# Nanobody variants against anhydro-N-acetylmuramic acid kinase

The target was anhydro-N-acetylmuramic acid kinase from Eubacteriales.

Target sequence: MTKRLLIREITPDDVDALYRIYGDERVTRYIPGLQKDPEEERRLTKAYIESAYAFYGFGLWVVLERSTGRLIGRVGLTPRQMGDCCVLELGYVIDAGCWRQGYAAEACEAAIRYAREELDCGELNAFIRVGNTASIALAEKLGFRYFDRWEQDGFQFVWYVKDLCDTLYNME

Starting nanobody (VHH), numbered sequentially along the chain: QLQLVESGGGLVQAGGSLRLSCTASGSVTAMGWFRQGPGKEREFVAVIIIFLGRTYYVDSVKGRFTISRDNAKNTLYLQMNSLKSEDTAVYYCAAPSLDDPLGLYWGKGTRVTVSS

Predicted complex (target, then binder):
Amino acid sequence: MTKRLLIREITPDDVDALYRIYGDERVTRYIPGLQKDPEEERRLTKAYIESAYAFYGFGLWVVLERSTGRLIGRVGLTPRQMGDCCVLELGYVIDAGCWRQGYAAEACEAAIRYAREELDCGELNAFIRVGNTASIALAEKLGFRYFDRWEQDGFQFVWYVKDLCDTLYNME
Amino acid sequence: QLQLVESGGGLVQAGGSLRLSCTASGSVTAMGWFRQGPGKEREFVAVIIIFLGRTYYVDSVKGRFTISRDNAKNTLYLQMNSLKSEDTAVYYCAAPSLDDPLGLYWGKGTRVTVSS
């Protein structure tokens, strides 16, 4: 929970609200959309709950505005294979109608705290489509630094990294 | 398809110890143990999140069970000490799929029986 946000695990009942958010082309310009059939999306959500949350204890959560109870997005942490290693990826989506209100930063800050404090994670990663200047600016604001380029499935990404380890060296 | 092969189950007296093994046929981000006792639903026992080096246990086995991994052999271990009759179950190895992010792969299970 944050000042304005409630962040929790998704349930199958949340799926209909996601279609409102992902139905806006501004939201899906740089990220994949949902399944065409909402019933298939609910099945995939149930499978996600049973595999990711039950196994890892974390994942991609839903973001609700506390004052209204309205689902306004998602934020979370996803394992991502990178060659011979695995990294933890920060990701988010915020309803286009809620942009420019600091919600994305607030949600991401909560996920970063979770990674640092609950997972004792030494770094976080973000993979952002080239051209997504808003997400790049947010990553930089959150203290992520450009690391490299990354190509996947024909799309070009910029790879940003945030070091979480500095506090671990002060173990006094 | 990822293959998970468990071994090491058997009959043991209460207070005894047993070590389970699970070998994975390919790369995994995490591995864990679940168990299903007689007439019960399958329950979480322990997991290692490999790339974070973190382990988690269900409360009922904390201090008695230890999960570990041999990276060279791609093998997960569960050291079970101070066994109780309540630990009697079929123990399953599980891992998330890298090729199907919505899937879990399961072993066939190994039986552990704790006699009083």

All structures and binding outcomes were predicted by computation, and none was measured.

Step 1. With phenylalanine in place of binder Ala30 and glutamine in place of Leu98, predicted affinity fell far below that of the starting design, the initial reference. Ala30 had rested against target Phe55 and Tyr56, and Leu98 against target Gln81. The variant could not be placed reliably. A ring may have been too large for the space alanine occupied, although the swaps were not separated.

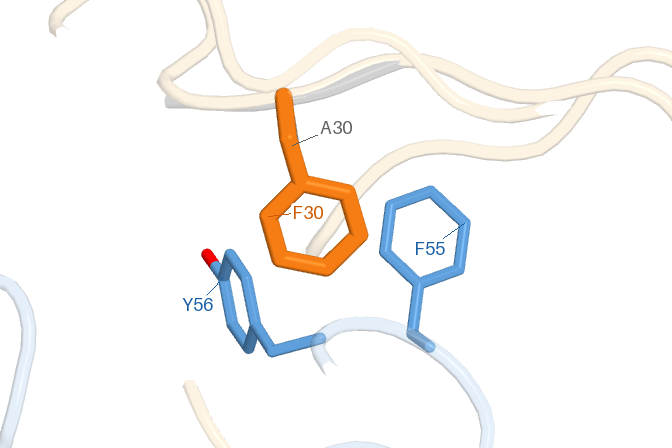
Phenylalanine in place of Ala30, overlaid on the reference pose, with the old side chain gray, the new one orange and target Phe55 and Tyr56 blue. Throughout, dashed lines are the polar contacts of just the one model drawn; the description keeps to bonds found in a majority of the models.

Step 2. The variant with glutamine in place of Met31 and lysine in place of Arg54 roughly matched the reference in predicted binding and was not retained. Arg54 had hydrogen-bonded to the backbone of target Glu118 and Leu119. Lysine stayed against Leu119 and exchanged those bonds for a salt bridge to target Asp120, plausibly an even trade. Residue 31 only grazed target Phe55 in either form.

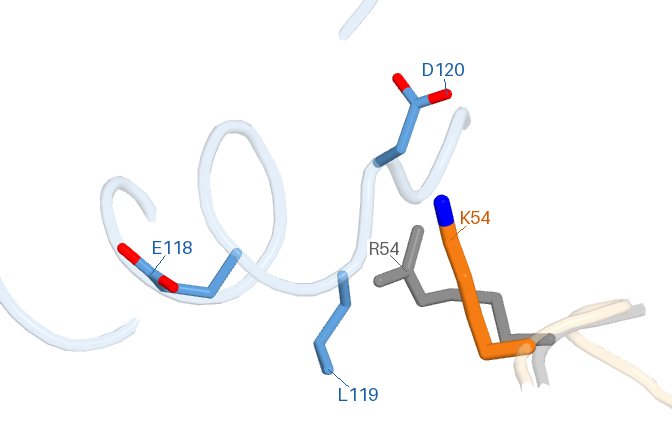
Lysine in place of Arg54, with target Glu118, Leu119 and Asp120.

Step 3. Glutamine in place of Leu98, with arginine in place of Leu104, was a predicted loss for binding. Leu98 had touched target Gln81, while Leu104 had lain against target Ser51 and Phe55. No dependable complex emerged, but exchanging leucines for polar and charged side chains probably sacrificed nonpolar contact.

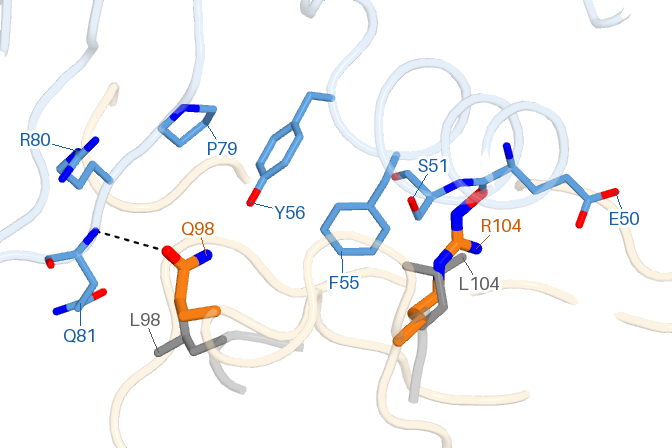
Arginine in place of Leu104 and glutamine in place of Leu98, with target Ser51, Phe55 and Gln81.

Step 4. Isoleucine in place of Val47 and leucine in place of Phe51 yielded a binder expected to grip less firmly than the reference. Residue 47 still met target Phe55, residue 51 still met target Pro79, Cys86, Val87 and Leu88, and binder Thr29 gained contact with Pro79. The contacts therefore did not explain the decline, though leucine may have covered this nonpolar patch less fully than a ring.

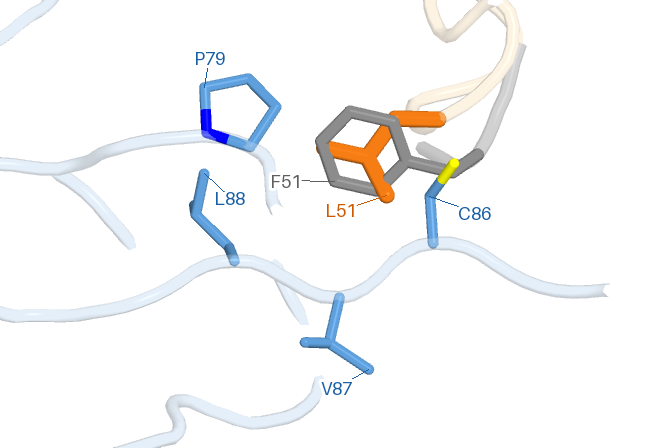
Leucine in place of Phe51, with target Pro79, Cys86, Val87 and Leu88.

Step 5. With tyrosine in place of Ala94 and isoleucine in place of Pro96, computed affinity dropped sharply from the reference level. Ala94 had brushed target Phe55, and Pro96 had sat against both Phe55 and target Tyr56. The variant's position was uncertain, but both swaps added bulk and may have crowded these rings.

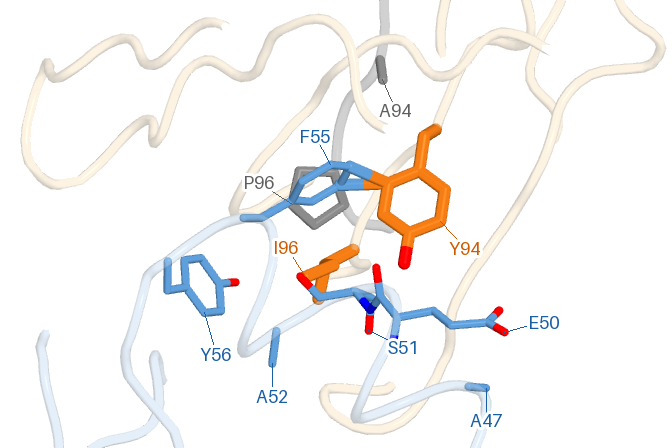
Isoleucine in place of Pro96 and tyrosine in place of Ala94, with target Ser51, Phe55 and Tyr56.

Step 6. The variant with isoleucine in place of Ala94 and tryptophan in place of Pro96 greatly underperformed the reference in predicted binding. Its contacts could not be assigned. Reversing the aromatic and branched side chains of step 5 brought no relief, again suggesting limited room beside target Phe55 and Tyr56.

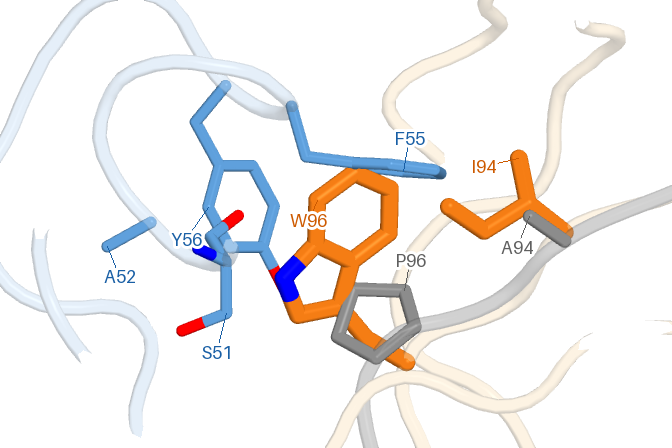
Tryptophan in place of Pro96 and isoleucine in place of Ala94, overlaid on the reference pose, with target Phe55 and Tyr56.

Step 7. Valine in place of Leu52, with tyrosine in place of Pro96, was a large predicted loss for binding. Leu52 had contacted target Phe58 and Cys121, and the variant gave no trustworthy arrangement for comparison. Bulk at position 96 was shared with the two preceding steps, but valine's shorter reach could also have contributed.

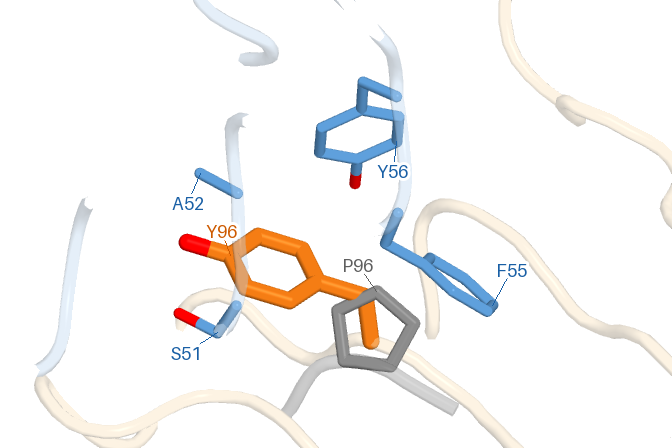
Tyrosine in place of Pro96, with target Ser51, Ala52, Phe55 and Tyr56.

Step 8. Valine in place of Thr29 and isoleucine in place of Leu52 yielded a binder predicted to grip more firmly, and it became the reference. Val29 kept contact with target Cys86 but lost threonine's hydrogen bond to target Tyr56. Ile52 stayed against target Cys121, while binder Ile49 took over the contact with target Phe58. A nonpolar neighbor for Cys86, or a better fit around residue 52, may have outweighed the lost bond.

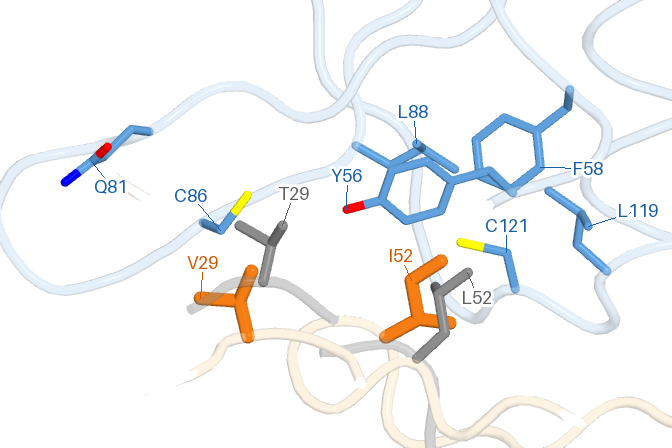
Isoleucine in place of Leu52 and valine in place of Thr29, with target Tyr56, Phe58, Cys86 and Cys121.

Step 9. With alanine in place of Val47 and phenylalanine in place of Leu98, predicted affinity hardly moved, and the reference stood. Ala47 still reached target Phe55. Phe98 settled against target Gln81, which Leu98 only skimmed in this reference. Either both positions tolerated a change in size or the effects offset each other.

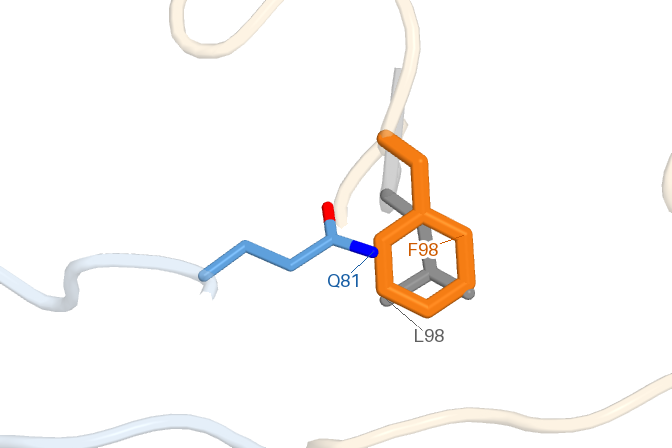
Phenylalanine in place of Leu98, with target Gln81.

Step 10. The variant with glutamine in place of Met31 and leucine in place of Ile52 underperformed the reference in modelled binding. Residue 52 shifted from target Cys121 to target Phe58, and binder Ile49 lost its Phe58 contact. Residue 31 remained marginal to target Phe55. The return to leucine thus seemed the likelier cause, although it was not tested alone.

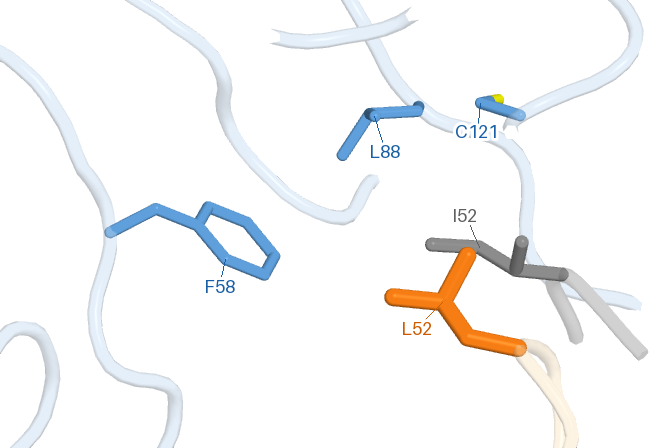
Leucine in place of Ile52, with target Phe58, Leu88 and Cys121.

Step 11. Tyrosine in place of Arg54, with leucine in place of the binder's own Tyr56, was a predicted loss for binding. Tyr54 lay against target Leu119, which arginine only grazed in this reference. Binder Tyr56 had lightly touched target Glu118 and Leu119, whereas Leu56 had no persistent partner. Removing that ring may have cost more than its faint contacts implied.

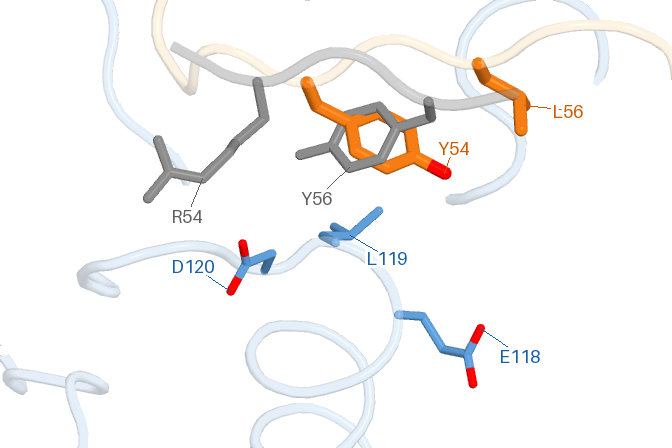
Tyrosine in place of Arg54 and leucine in place of binder Tyr56, with target Glu118, Leu119 and Asp120.

Step 12. Glutamine in place of Phe51 and valine in place of Leu102 yielded a binder expected to grip far less firmly than the reference. Phe51 had covered target Pro79, Cys86, Val87 and Leu88, and Leu102 had reached target Leu44, Ala47 and Tyr48. The new complex was too uncertain to interpret. A polar amide at one site and a shorter side chain at the other may have weakened both hydrophobic patches.

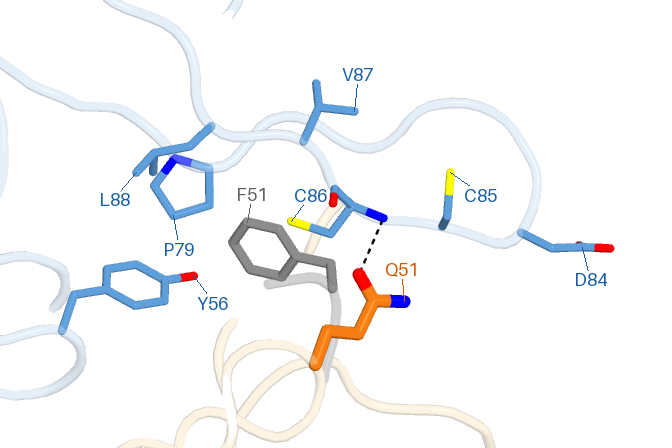
Glutamine in place of Phe51, with target Pro79, Cys86, Val87 and Leu88.

Step 13. With tyrosine in place of Arg54 and isoleucine in place of Leu104, computed affinity stayed about level, and the reference was kept. Ile104 preserved leucine's contacts with target Ser51 and Phe55, as might be expected of a similar nonpolar side chain. Tyr54 again made fuller contact with target Leu119. Its apparent tolerance here pointed to binder Leu56 as the likelier liability in step 11.

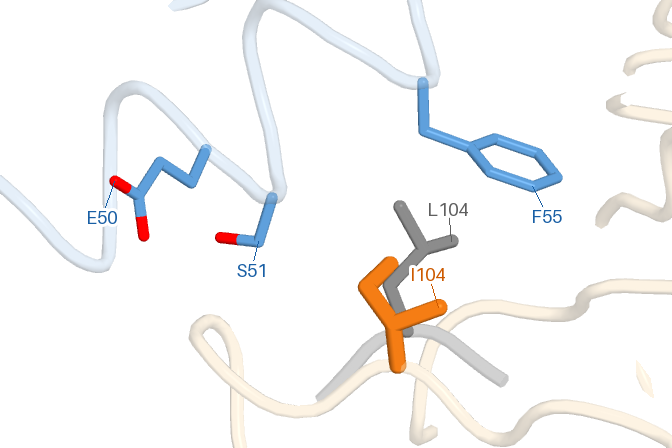
Isoleucine in place of Leu104, with target Glu50, Ser51 and Phe55.

Step 14. The variant with valine in place of Ile52 and alanine in place of Leu98 fell far short of the reference in predicted binding. Ile52 had rested on target Cys121, and Leu98 had skimmed target Gln81. No reliable placement was obtained. Both swaps removed nonpolar surface, and Val52 had also accompanied the large loss in step 7, but neither step isolated it.

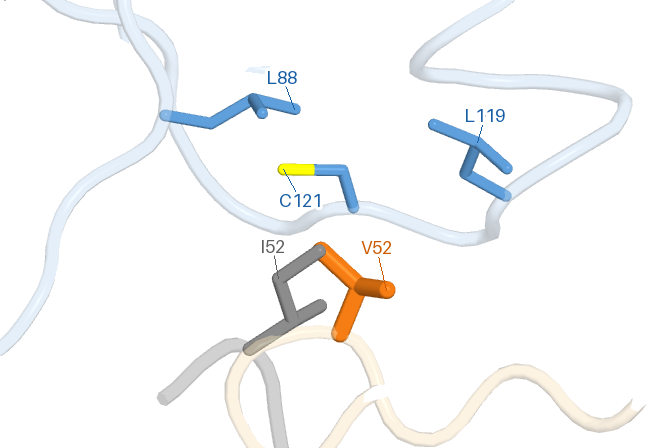
Valine in place of Ile52, with target Leu88, Leu119 and Cys121.

Step 15. Isoleucine in place of Gly32, with serine in place of Ala95, was a large predicted loss for binding. Both original residues had made only glancing contact with target Phe55, and the variant's contacts were unresolved. Their small size may have mattered, either by leaving room for that ring or by supporting the nanobody's local fold.

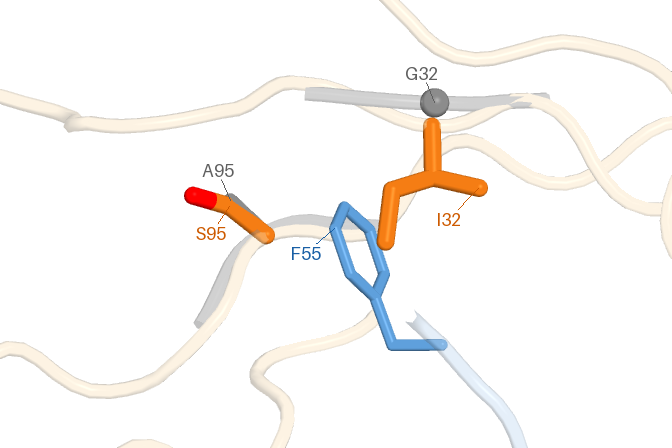
Isoleucine in place of Gly32 and serine in place of Ala95, overlaid on the reference pose, with target Phe55.

Step 16. Isoleucine in place of Val29 and glutamine in place of Met31 yielded a binder predicted to hold the target more firmly, and both swaps entered the reference. Residue 29 still met target Cys86, and residue 31 still grazed target Phe55. Elsewhere, binder Leu98 gained target Asp84 and Cys85, and binder Pro101 formed a backbone hydrogen bond to target Tyr56. Binder Pro96 lost contact with that tyrosine, and binder Leu102 with target Ala47. The benefit may have come from this loop resettling. Earlier Gln31 variants had not improved, making Ile29 the more plausible, though unproven, contributor.

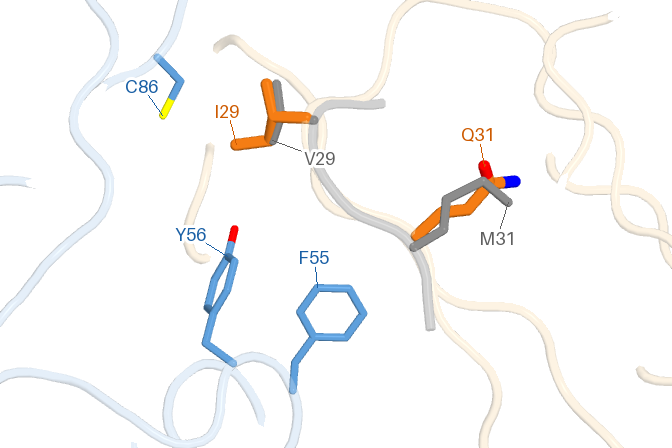
Isoleucine in place of Val29 and glutamine in place of Met31, with target Phe55, Tyr56 and Cys86.

Step 17. With alanine in place of Pro96 and glutamate in place of Asp99, predicted affinity rose, and this variant became the reference. Pro96 had pressed against target Phe55, whereas alanine only brushed it and target Tyr56. Residue 99 remained peripheral to target Gln81. Binder Ala30 gained contact with target Tyr56, while target Glu50 gained contact with binder Phe34 and a salt bridge with binder Arg42. A smaller, less constrained residue 96 may have let the binder seat better, although Glu99 could have contributed.

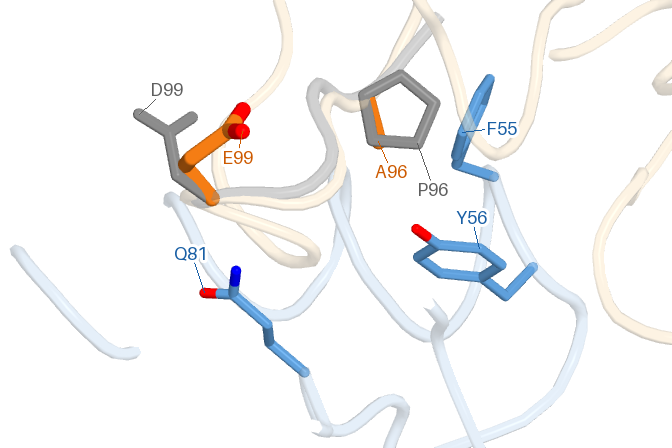
Alanine in place of Pro96 and glutamate in place of Asp99, with target Phe55, Tyr56 and Gln81.

Step 18. The variant with phenylalanine in place of Ala30 and tyrosine in place of Glu99 greatly underperformed the reference in predicted binding. Ala30 had fitted against target Phe55 and Tyr56, while Glu99 had scarcely reached target Gln81. The variant could not be positioned with any certainty. As in step 1, crowding by Phe30 was plausible but could not be separated from the accompanying swap.

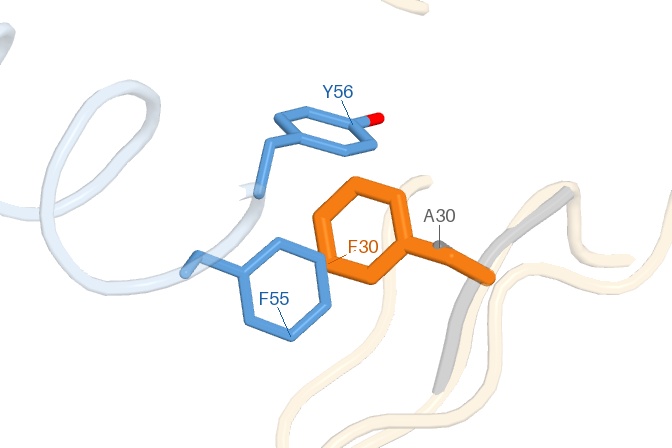
Phenylalanine in place of Ala30, overlaid on the reference pose, with target Phe55 and Tyr56.

The best design was that of step 17, which differed from the start by Ile29, Gln31, Ile52, Ala96 and Glu99. It was predicted to bind far better than the starting nanobody, and its interface was modelled with confidence.

Final sequence: QLQLVESGGGLVQAGGSLRLSCTASGSVIAQGWFRQGPGKEREFVAVIIIFIGRTYYVDSVKGRFTISRDNAKNTLYLQMNSLKSEDTAVYYCAAASLEDPLGLYWGKGTRVTVSS

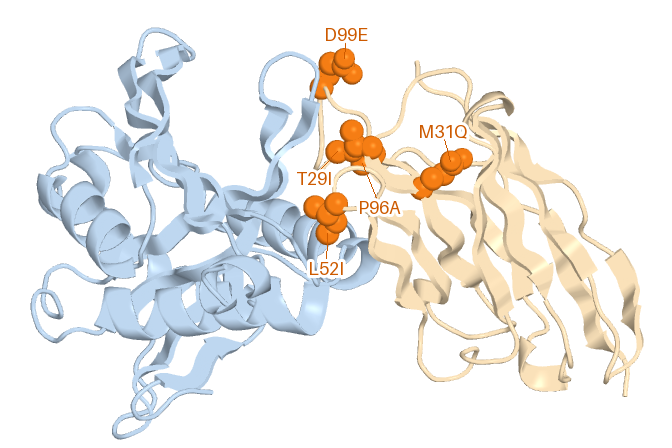
The whole final complex, with the target pale blue, the binder pale orange and side chains that differ from the start as orange spheres.

The predictions favored a binder that enclosed the target's helical Phe55 and Tyr56 without crowding them. Binder Phe34, Phe44, Val47, Ile49 and Leu104 supplied the nonpolar surround, while positions 30, 32 and 94 to 96 stayed small. On the target's strands, they favored aromatic Phe51 over target Pro79 and Cys86 to Leu88, with branched, nonpolar Ile29 beside Cys86 and Leu98 along target Gln81 and Asp84 to Cys86. Binder Leu102 spanned target Tyr48, Ala52, Tyr56 and Pro79. Isoleucine appeared preferable at position 52, although it had no firm target contact in the final model.

The favored polar contacts were a salt bridge from binder Arg42 to target Glu50 and backbone-mediated hydrogen bonds from binder Arg54, Pro101 and Leu102 to target Glu118, Tyr56 and Ser51, respectively. Position 54 also appeared to accept lysine or tyrosine. Because all swaps came in pairs, the features to avoid remained inferences: bulk at binder positions 30, 32, 94 or 96, loss of the rings at 51 or 56, shorter side chains at 52 or 102, glutamine or alanine at 98, and a positive charge at 104.